Antibody variants against a GSKIP domain-containing protein from Cytophagales

Target (residues unprefixed): MHFISEVQHPSCKISLYSWNNRYIIKIEAGALEQTYKINEYDISSEEDLKELLTGPFIDKVMARFESMARDWEEALEEIED

Starting Fv (heavy chain H:, light chain L:, each numbered sequentially): VH: QVQLQQSGPELVRPGASVKMSCKASGYISLFDKIHWVKQRPGQALEWIGMISLYDGETTLNQKFRGKATLNVDKSSNTAYMQLSSLTSEDSAVYYCARHRYSIIYWGQGTTLTVSS VL: DIQMTQSPASLSASVGETVTITCRASENIDRFLTWYQQKQGKSPQLLVYNVKYLAEGVPSRFSGSGSGTQFSLKINSLQPEDFGGYFCQHLSKNTVTFGGGTKLEVK

Predicted structure:
Amino acid sequence: MHFISEVQHPSCKISLYSWNNRYIIKIEAGALEQTYKINEYDISSEEDLKELLTGPFIDKVMARFESMARDWEEALEEIED
Amino acid sequence: QVQLQQSGPELVRPGASVKMSCKASGYISLFDKIHWVKQRPGQALEWIGMISLYDGETTLNQKFRGKATLNVDKSSNTAYMQLSSLTSEDSAVYYCARHRYSIIYWGQGTTLTVSS
Amino acid sequence: DIQMTQSPASLSASVGETVTITCRASENIDRFLTWYQQKQGKSPQLLVYNVKYLAEGVPSRFSGSGSGTQFSLKINSLQPEDFGGYFCQHLSKNTVTFGGGTKLEVK
């Protein structure tokens, strides 16, 4: 797996990798992570990925993190007592 | 629709402290941040700092360390900023702005006048 | 620390003209550059976020472009309501930096 770059997003950590003819997009917020993969031949440039990762799609990713965090907190409460 | 409601204008004497508020309405996201911004008449905006509505984590512009203190009351979804040791240089409009992902909403501003 | 340099500071134009305002960042900020409009005596209003995405209700005569360190806001066919203040902003995880602003005045 080859690291390409980090997108400096203010709300999450976004890392780009290249592996097996795919771009791998790793998005981290706290204890949670989302990973997206796209074939390198399906896009024309890394700049297209960076544009995607600074647009409305990321707002949807963050909304998913919000739901995931609530579910995780509820699950953890069941084992802390 | 109104997303942020700021407290009313303040007239205070030099050397005093003031506390102003910014009440957020609607759903509170774990990513919601309240930013505080200063604007003197005819001047550019100046960032003071930010605080998470969710957990109260704060970041201050180093220029405002010792001048500004940020807090949140989670039960009322209200952020507070206290300014201390006031001088005429602190006379300005103070805005709060709610930042959630790429969405940004501004409050109406609080006018602070520091006068003898 | 990232600095934002905005130009011009002042601009006179007539209704119907096209104008461009620029911001330069002191280092690469990718696409995390936002534009605001501020009418005199009013709070700022979001125009364009992350270089090119129009806020809800913003007319399509506004457009943003750029990446890295060089960014522009373009206003096609100026309307009377477009005169006022404009500024750019960069947001990082730990800091916010504003441009110095541009006053757009009617000629």

All structures and outcomes here are predictions from a modeled interface, not measurements.

1. Q: In the starting design, CDR-H3's H:H99 grazes S11 and H:I103 has no steady contact. CDR-L3's L:K93 rests on P10 and hydrogen-bonds to the H9 and C12 backbone. What do H:H99Q, H:I103R and L:K93R do? A: The variant ranks higher and becomes the reference. H:R103 forms a salt bridge with D59, which loses its bond to H:S102. L:R93 keeps lysine's contacts, adding a salt bridge to E6 and a hydrogen bond to Q8. H:Q99 only brushes the target, while the H:Y101 backbone bonds to S11. Pairing arginines with acids plausibly helps, though no change is tested alone.

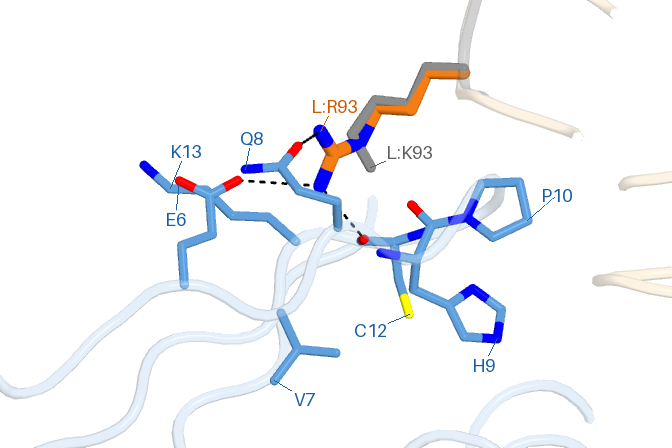
L:K93R beside E6, Q8, H9, P10 and C12, with the old side chain gray, the new one orange and target residues blue. These views use one predicted model apiece and draw its polar contacts as dashes; the description keeps to bonds found in a majority of the models.

2. Q: H:L30 (CDR-H1) lies against E66, H:S102 (CDR-H3) against P10, and L:F32 (CDR-L1) against V7 through P10 and T54. How do H:L30G, H:S102L and L:F32Y fare? A: They score far below the reference, with no reliable pose. Extra bulk near P10 may crowd the loop, but there are no contacts to confirm it.

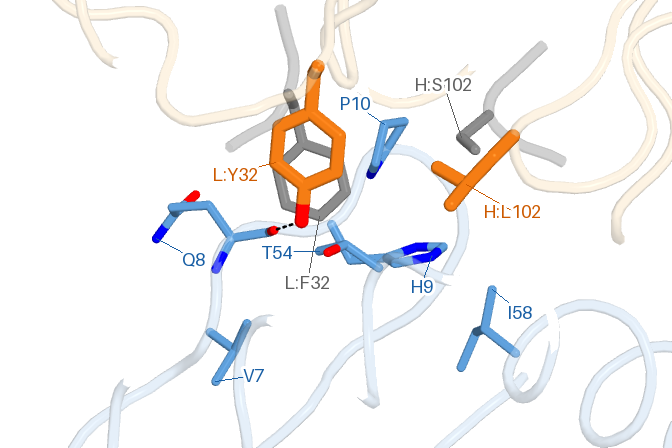
L:F32Y and H:S102L near V7 through P10 and T54.

3. Q: H:S29 (CDR-H1) hydrogen-bonds to E66, H:Y54 (CDR-H2) skims E73, and L:D30 (CDR-L1) bonds to the Q8 backbone. What follows from H:S29N, H:Y54F and L:D30E? A: The ranking is about level, so the reference stays. Both hydrogen bonds survive with some added packing, and H:F54 still skims E73, though H:Y27 loses its bond to E66. These similar side chains seem to do similar jobs.

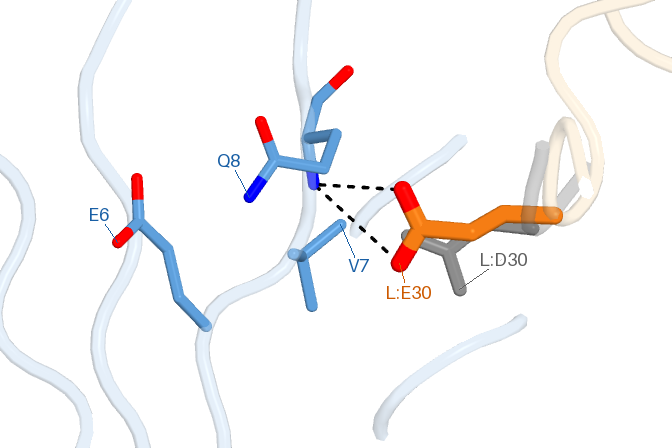
L:D30E beside E6, V7 and Q8.

4. Q: H:L30 leans on E66, while L:A55 (CDR-L2) and L:T95 (CDR-L3) make no lasting contact. Where do H:L30P, L:A55G and L:T95S land? A: Above the reference, and all three are kept. H:P30 just reaches A69, and the other two remain out of contact. Around E66, H:R100 gains a salt bridge and H:S29 packs closer, although the like-charged H:D32 also approaches. Proline may reshape CDR-H1 helpfully, but its share is unknown.

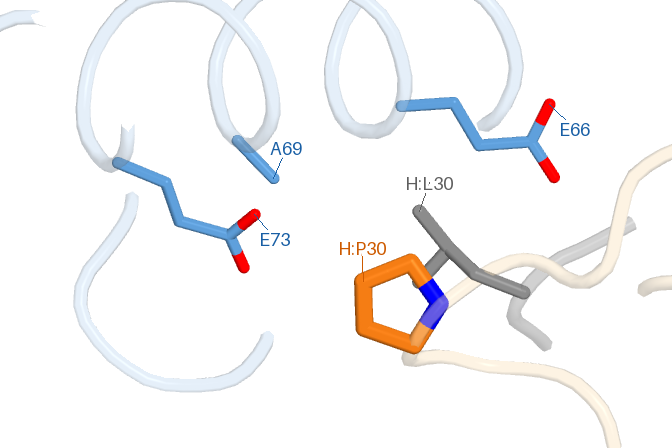
H:L30P near E66, A69 and E73.

5. Q: H:F31 (CDR-H1) nestles against A29, M62, F65, E66 and A69. L:F32 covers V7 through P10 and T54, and framework L:Y49 brushes P56 and D59. What about H:F31L, L:F32Y and L:Y49Q? A: This variant ranks far lower and finds no dependable placement. It alters both broadly contacting phenylalanines. L:F32Y also appears in variant 2, which casts suspicion on the added hydroxyl without isolating it.

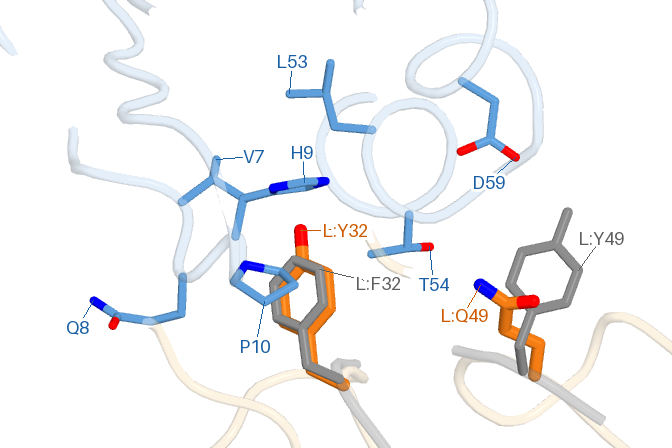
L:F32Y and L:Y49Q near V7 through P10, T54 and D59.

6. Q: H:R100 (CDR-H3) pairs with E66, L:D30 bonds to the Q8 backbone, and L:L91 (CDR-L3) sits on P10. How do H:R100H, L:D30K and L:L91M compare? A: A much weaker binder is expected. L:M91 still meets P10, but H:H100 hardly reaches E66, L:K30 loses contact, and L:R31 parts from E47. Histidine, shorter and mostly neutral, is probably a poor partner for glutamate. New H:Y27 bonds to E66 and R70 do not compensate.

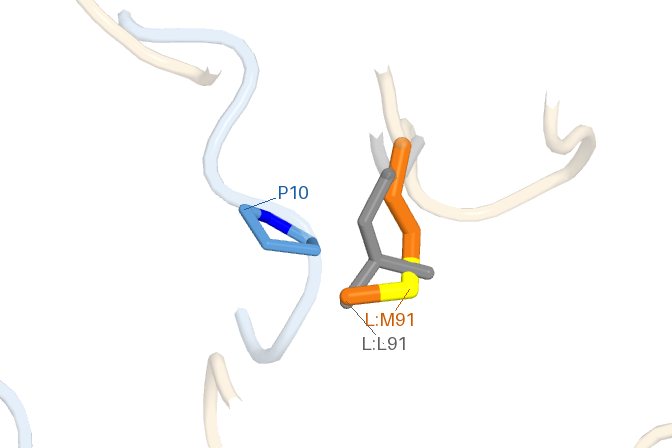
L:L91M beside P10.

7. Q: H:G56 in CDR-H2 has no steady contact. Does H:G56L matter? A: It ranks higher and is carried forward. The leucine also stays off the target, but nearby H:Y54 now packs against G30 and bonds to the A31 backbone, and H:Y27 bonds to R70. Replacing flexible glycine may settle the loop into a better position.

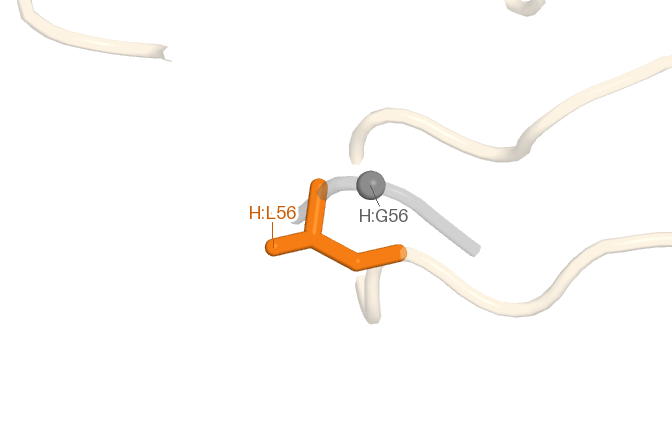
H:G56L, with no target residue close enough to draw.

8. Q: H:F31 occupies the patch around M62 and F65, and H:S102 adjoins P10. What comes of H:F31I with H:S102Y? A: The pair scores far below the reference, and no convincing pose emerges. Branched isoleucine may fit poorly where a flat ring lay, or tyrosine may be too large beside P10.

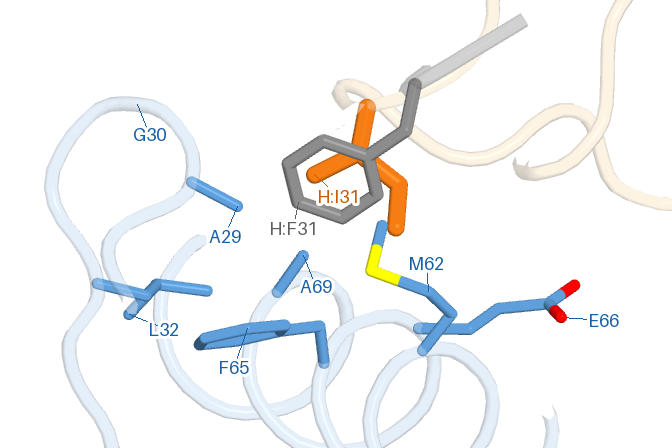
H:F31I among A29, M62, F65, E66 and A69.

9. Q: L:K52 in CDR-L2 forms a salt bridge with E51. What does L:K52P do? A: It ranks lower. Proline makes no steady contact, and both L:N50 and L:R31 let go of T54. Removing the charge and constraining the backbone probably each cost something, despite a new H:S102 backbone bond to S11.

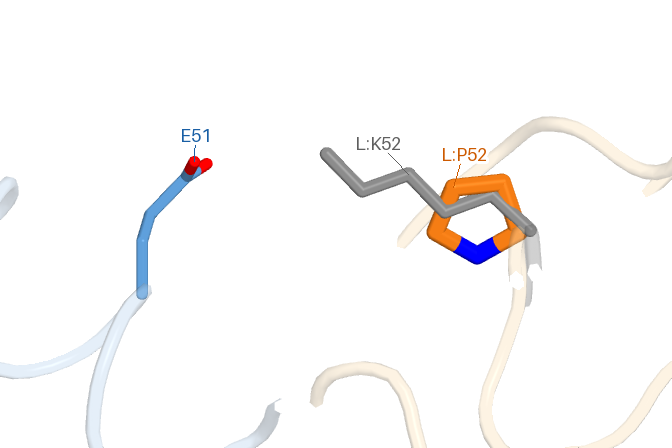
L:K52P beside E51.

10. Q: H:R100 is salt-bridged to E66. How does H:R100K score? A: Below the reference. Lysine keeps the bridge, yet H:Y54 loses G30 and A31. Charge alone seems insufficient: arginine's broad guanidinium group may hold the heavy-chain loops in place better than lysine or histidine does.

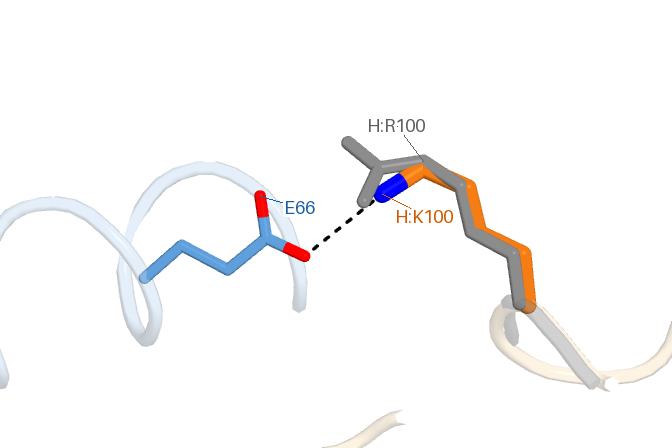
H:R100K beside E66.

11. Q: H:Y27 (CDR-H1) packs against E66 and bonds to R70, H:S102 touches P10, and L:Y53 (CDR-L2) lies over G55 and P56. What is the effect of H:Y27T, H:S102K and L:Y53S? A: The variant is expected to be a far weaker binder. Both small replacements for tyrosine lose contact. H:K102 bridges to D59, but H:R103 and H:Y101 lose their hold on it. Swapping partners at D59 and gaining a few contacts elsewhere apparently cannot offset two missing rings.

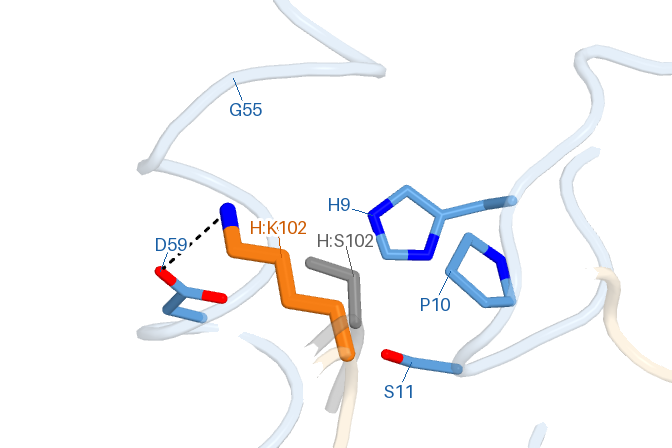
H:S102K near H9, P10, S11, G55 and D59.

12. Q: H:Y27 meets E66 and R70, H:F31 spans A29, M62, F65, E66 and A69, and H:Q99 grazes P10 and S11. Where do H:Y27F, H:F31M and H:Q99Y rank? A: Far lower. H:F27 packs but cannot hydrogen-bond to R70, and H:M31 misses E66 and A69. H:Y99 presses on P10, while H:Y101 loses its S11 bond and H:Y54 loses G30 and A31. Reduced coverage of the helix is one likely cost.

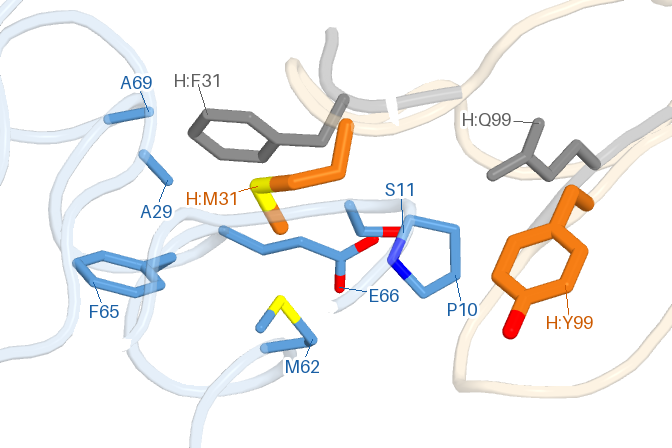
H:F31M and H:Q99Y near P10, S11, A29, M62, F65, E66 and A69.

13. Q: With H:Y27 on E66 and R70 and H:S102 on P10, what do H:Y27A and H:S102R bring? A: They score below the reference. Alanine loses the helix. H:R102 reaches H9 and G55 and pairs with D59, but the H:R103 bridge disappears. As in variant 11, a cation at H:102 seems to replace an existing bridge instead of adding one.

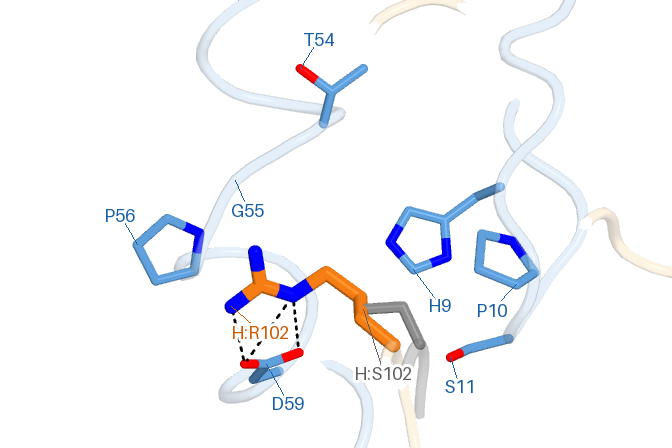
H:S102R near H9, P10, G55 and D59.

14. Q: H:Q99 skims P10 and S11, L:R31 (CDR-L1) lies along E51 and T54, and L:S92 (CDR-L3) brushes P10. How do H:Q99M, L:R31F and L:S92L perform? A: The variant ranks far lower. L:F31 meets K50, E51 and T54, while the other two hardly touch the target. L:R93 loses its Q8 bond, and H:Y54 again leaves G30 and A31. Nonpolar side chains may suit these largely polar surroundings poorly.

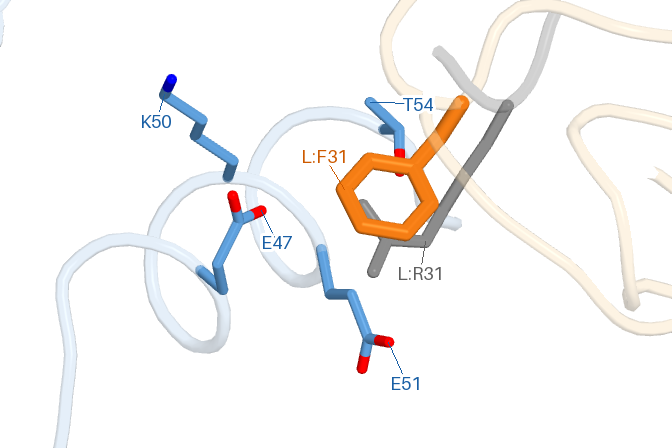
L:R31F beside E47, K50, E51 and T54.

15. Q: Neither H:I104 (CDR-H3) nor L:V96 (CDR-L3) steadily contacts the target. What happens with H:I104L and L:V96A? A: The pair scores above the reference and is kept. Both remain out of contact, but H:Q99 now hydrogen-bonds to S11. A small shift in loop packing could be responsible; the contacts say little more.

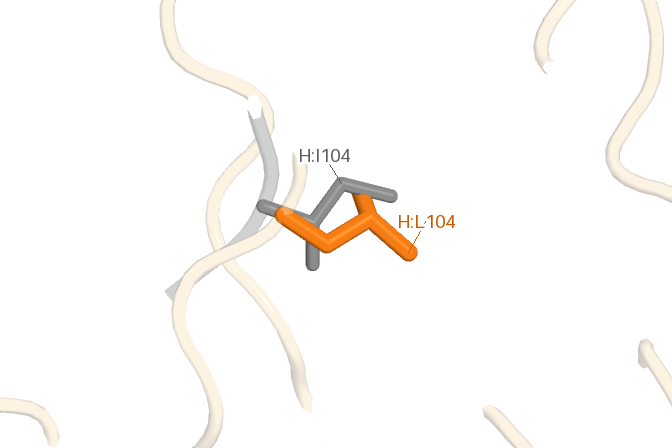
H:I104L, with no target residue within drawing range.

Variant 15 is the best overall. It combines the changes of variants 1, 4, 7 and 15 and ranks far higher than the start, with a confidently modeled interface.

Final Fv: VH: QVQLQQSGPELVRPGASVKMSCKASGYISPFDKIHWVKQRPGQALEWIGMISLYDLETTLNQKFRGKATLNVDKSSNTAYMQLSSLTSEDSAVYYCARQRYSRLYWGQGTTLTVSS VL: DIQMTQSPASLSASVGETVTITCRASENIDRFLTWYQQKQGKSPQLLVYNVKYLGEGVPSRFSGSGSGTQFSLKINSLQPEDFGGYFCQHLSRNSATFGGGTKLEVK

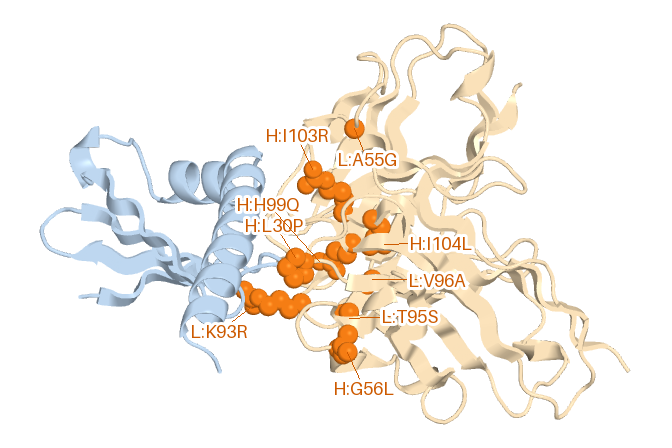
The final complex, with the target pale blue, the binder pale orange and side chains differing from the start as orange spheres.

For this target, the predictions favor cations facing its acids: H:R100 at E66, H:R103 at D59, L:K52 at E51 and L:R93 at E6. They also favor aromatic rings, with H:F31 on the M62 and F65 patch, L:F32 across V7 through P10 and T54, and tyrosines at H:27, H:101 and L:53 along the helical surface. Around P10 and S11, they favor a small H:S102 and a polar H:Q99. Residues with little or no contact, such as H:P30 and H:L56, may help by positioning their neighbors.

The predictions argue against lysine at H:100 and proline at L:52, each tested alone. On evidence from combined changes only, they also discourage replacing either phenylalanine, shrinking H:Y27 or L:Y53, enlarging H:S102, and making H:99, L:31 and L:92 nonpolar together.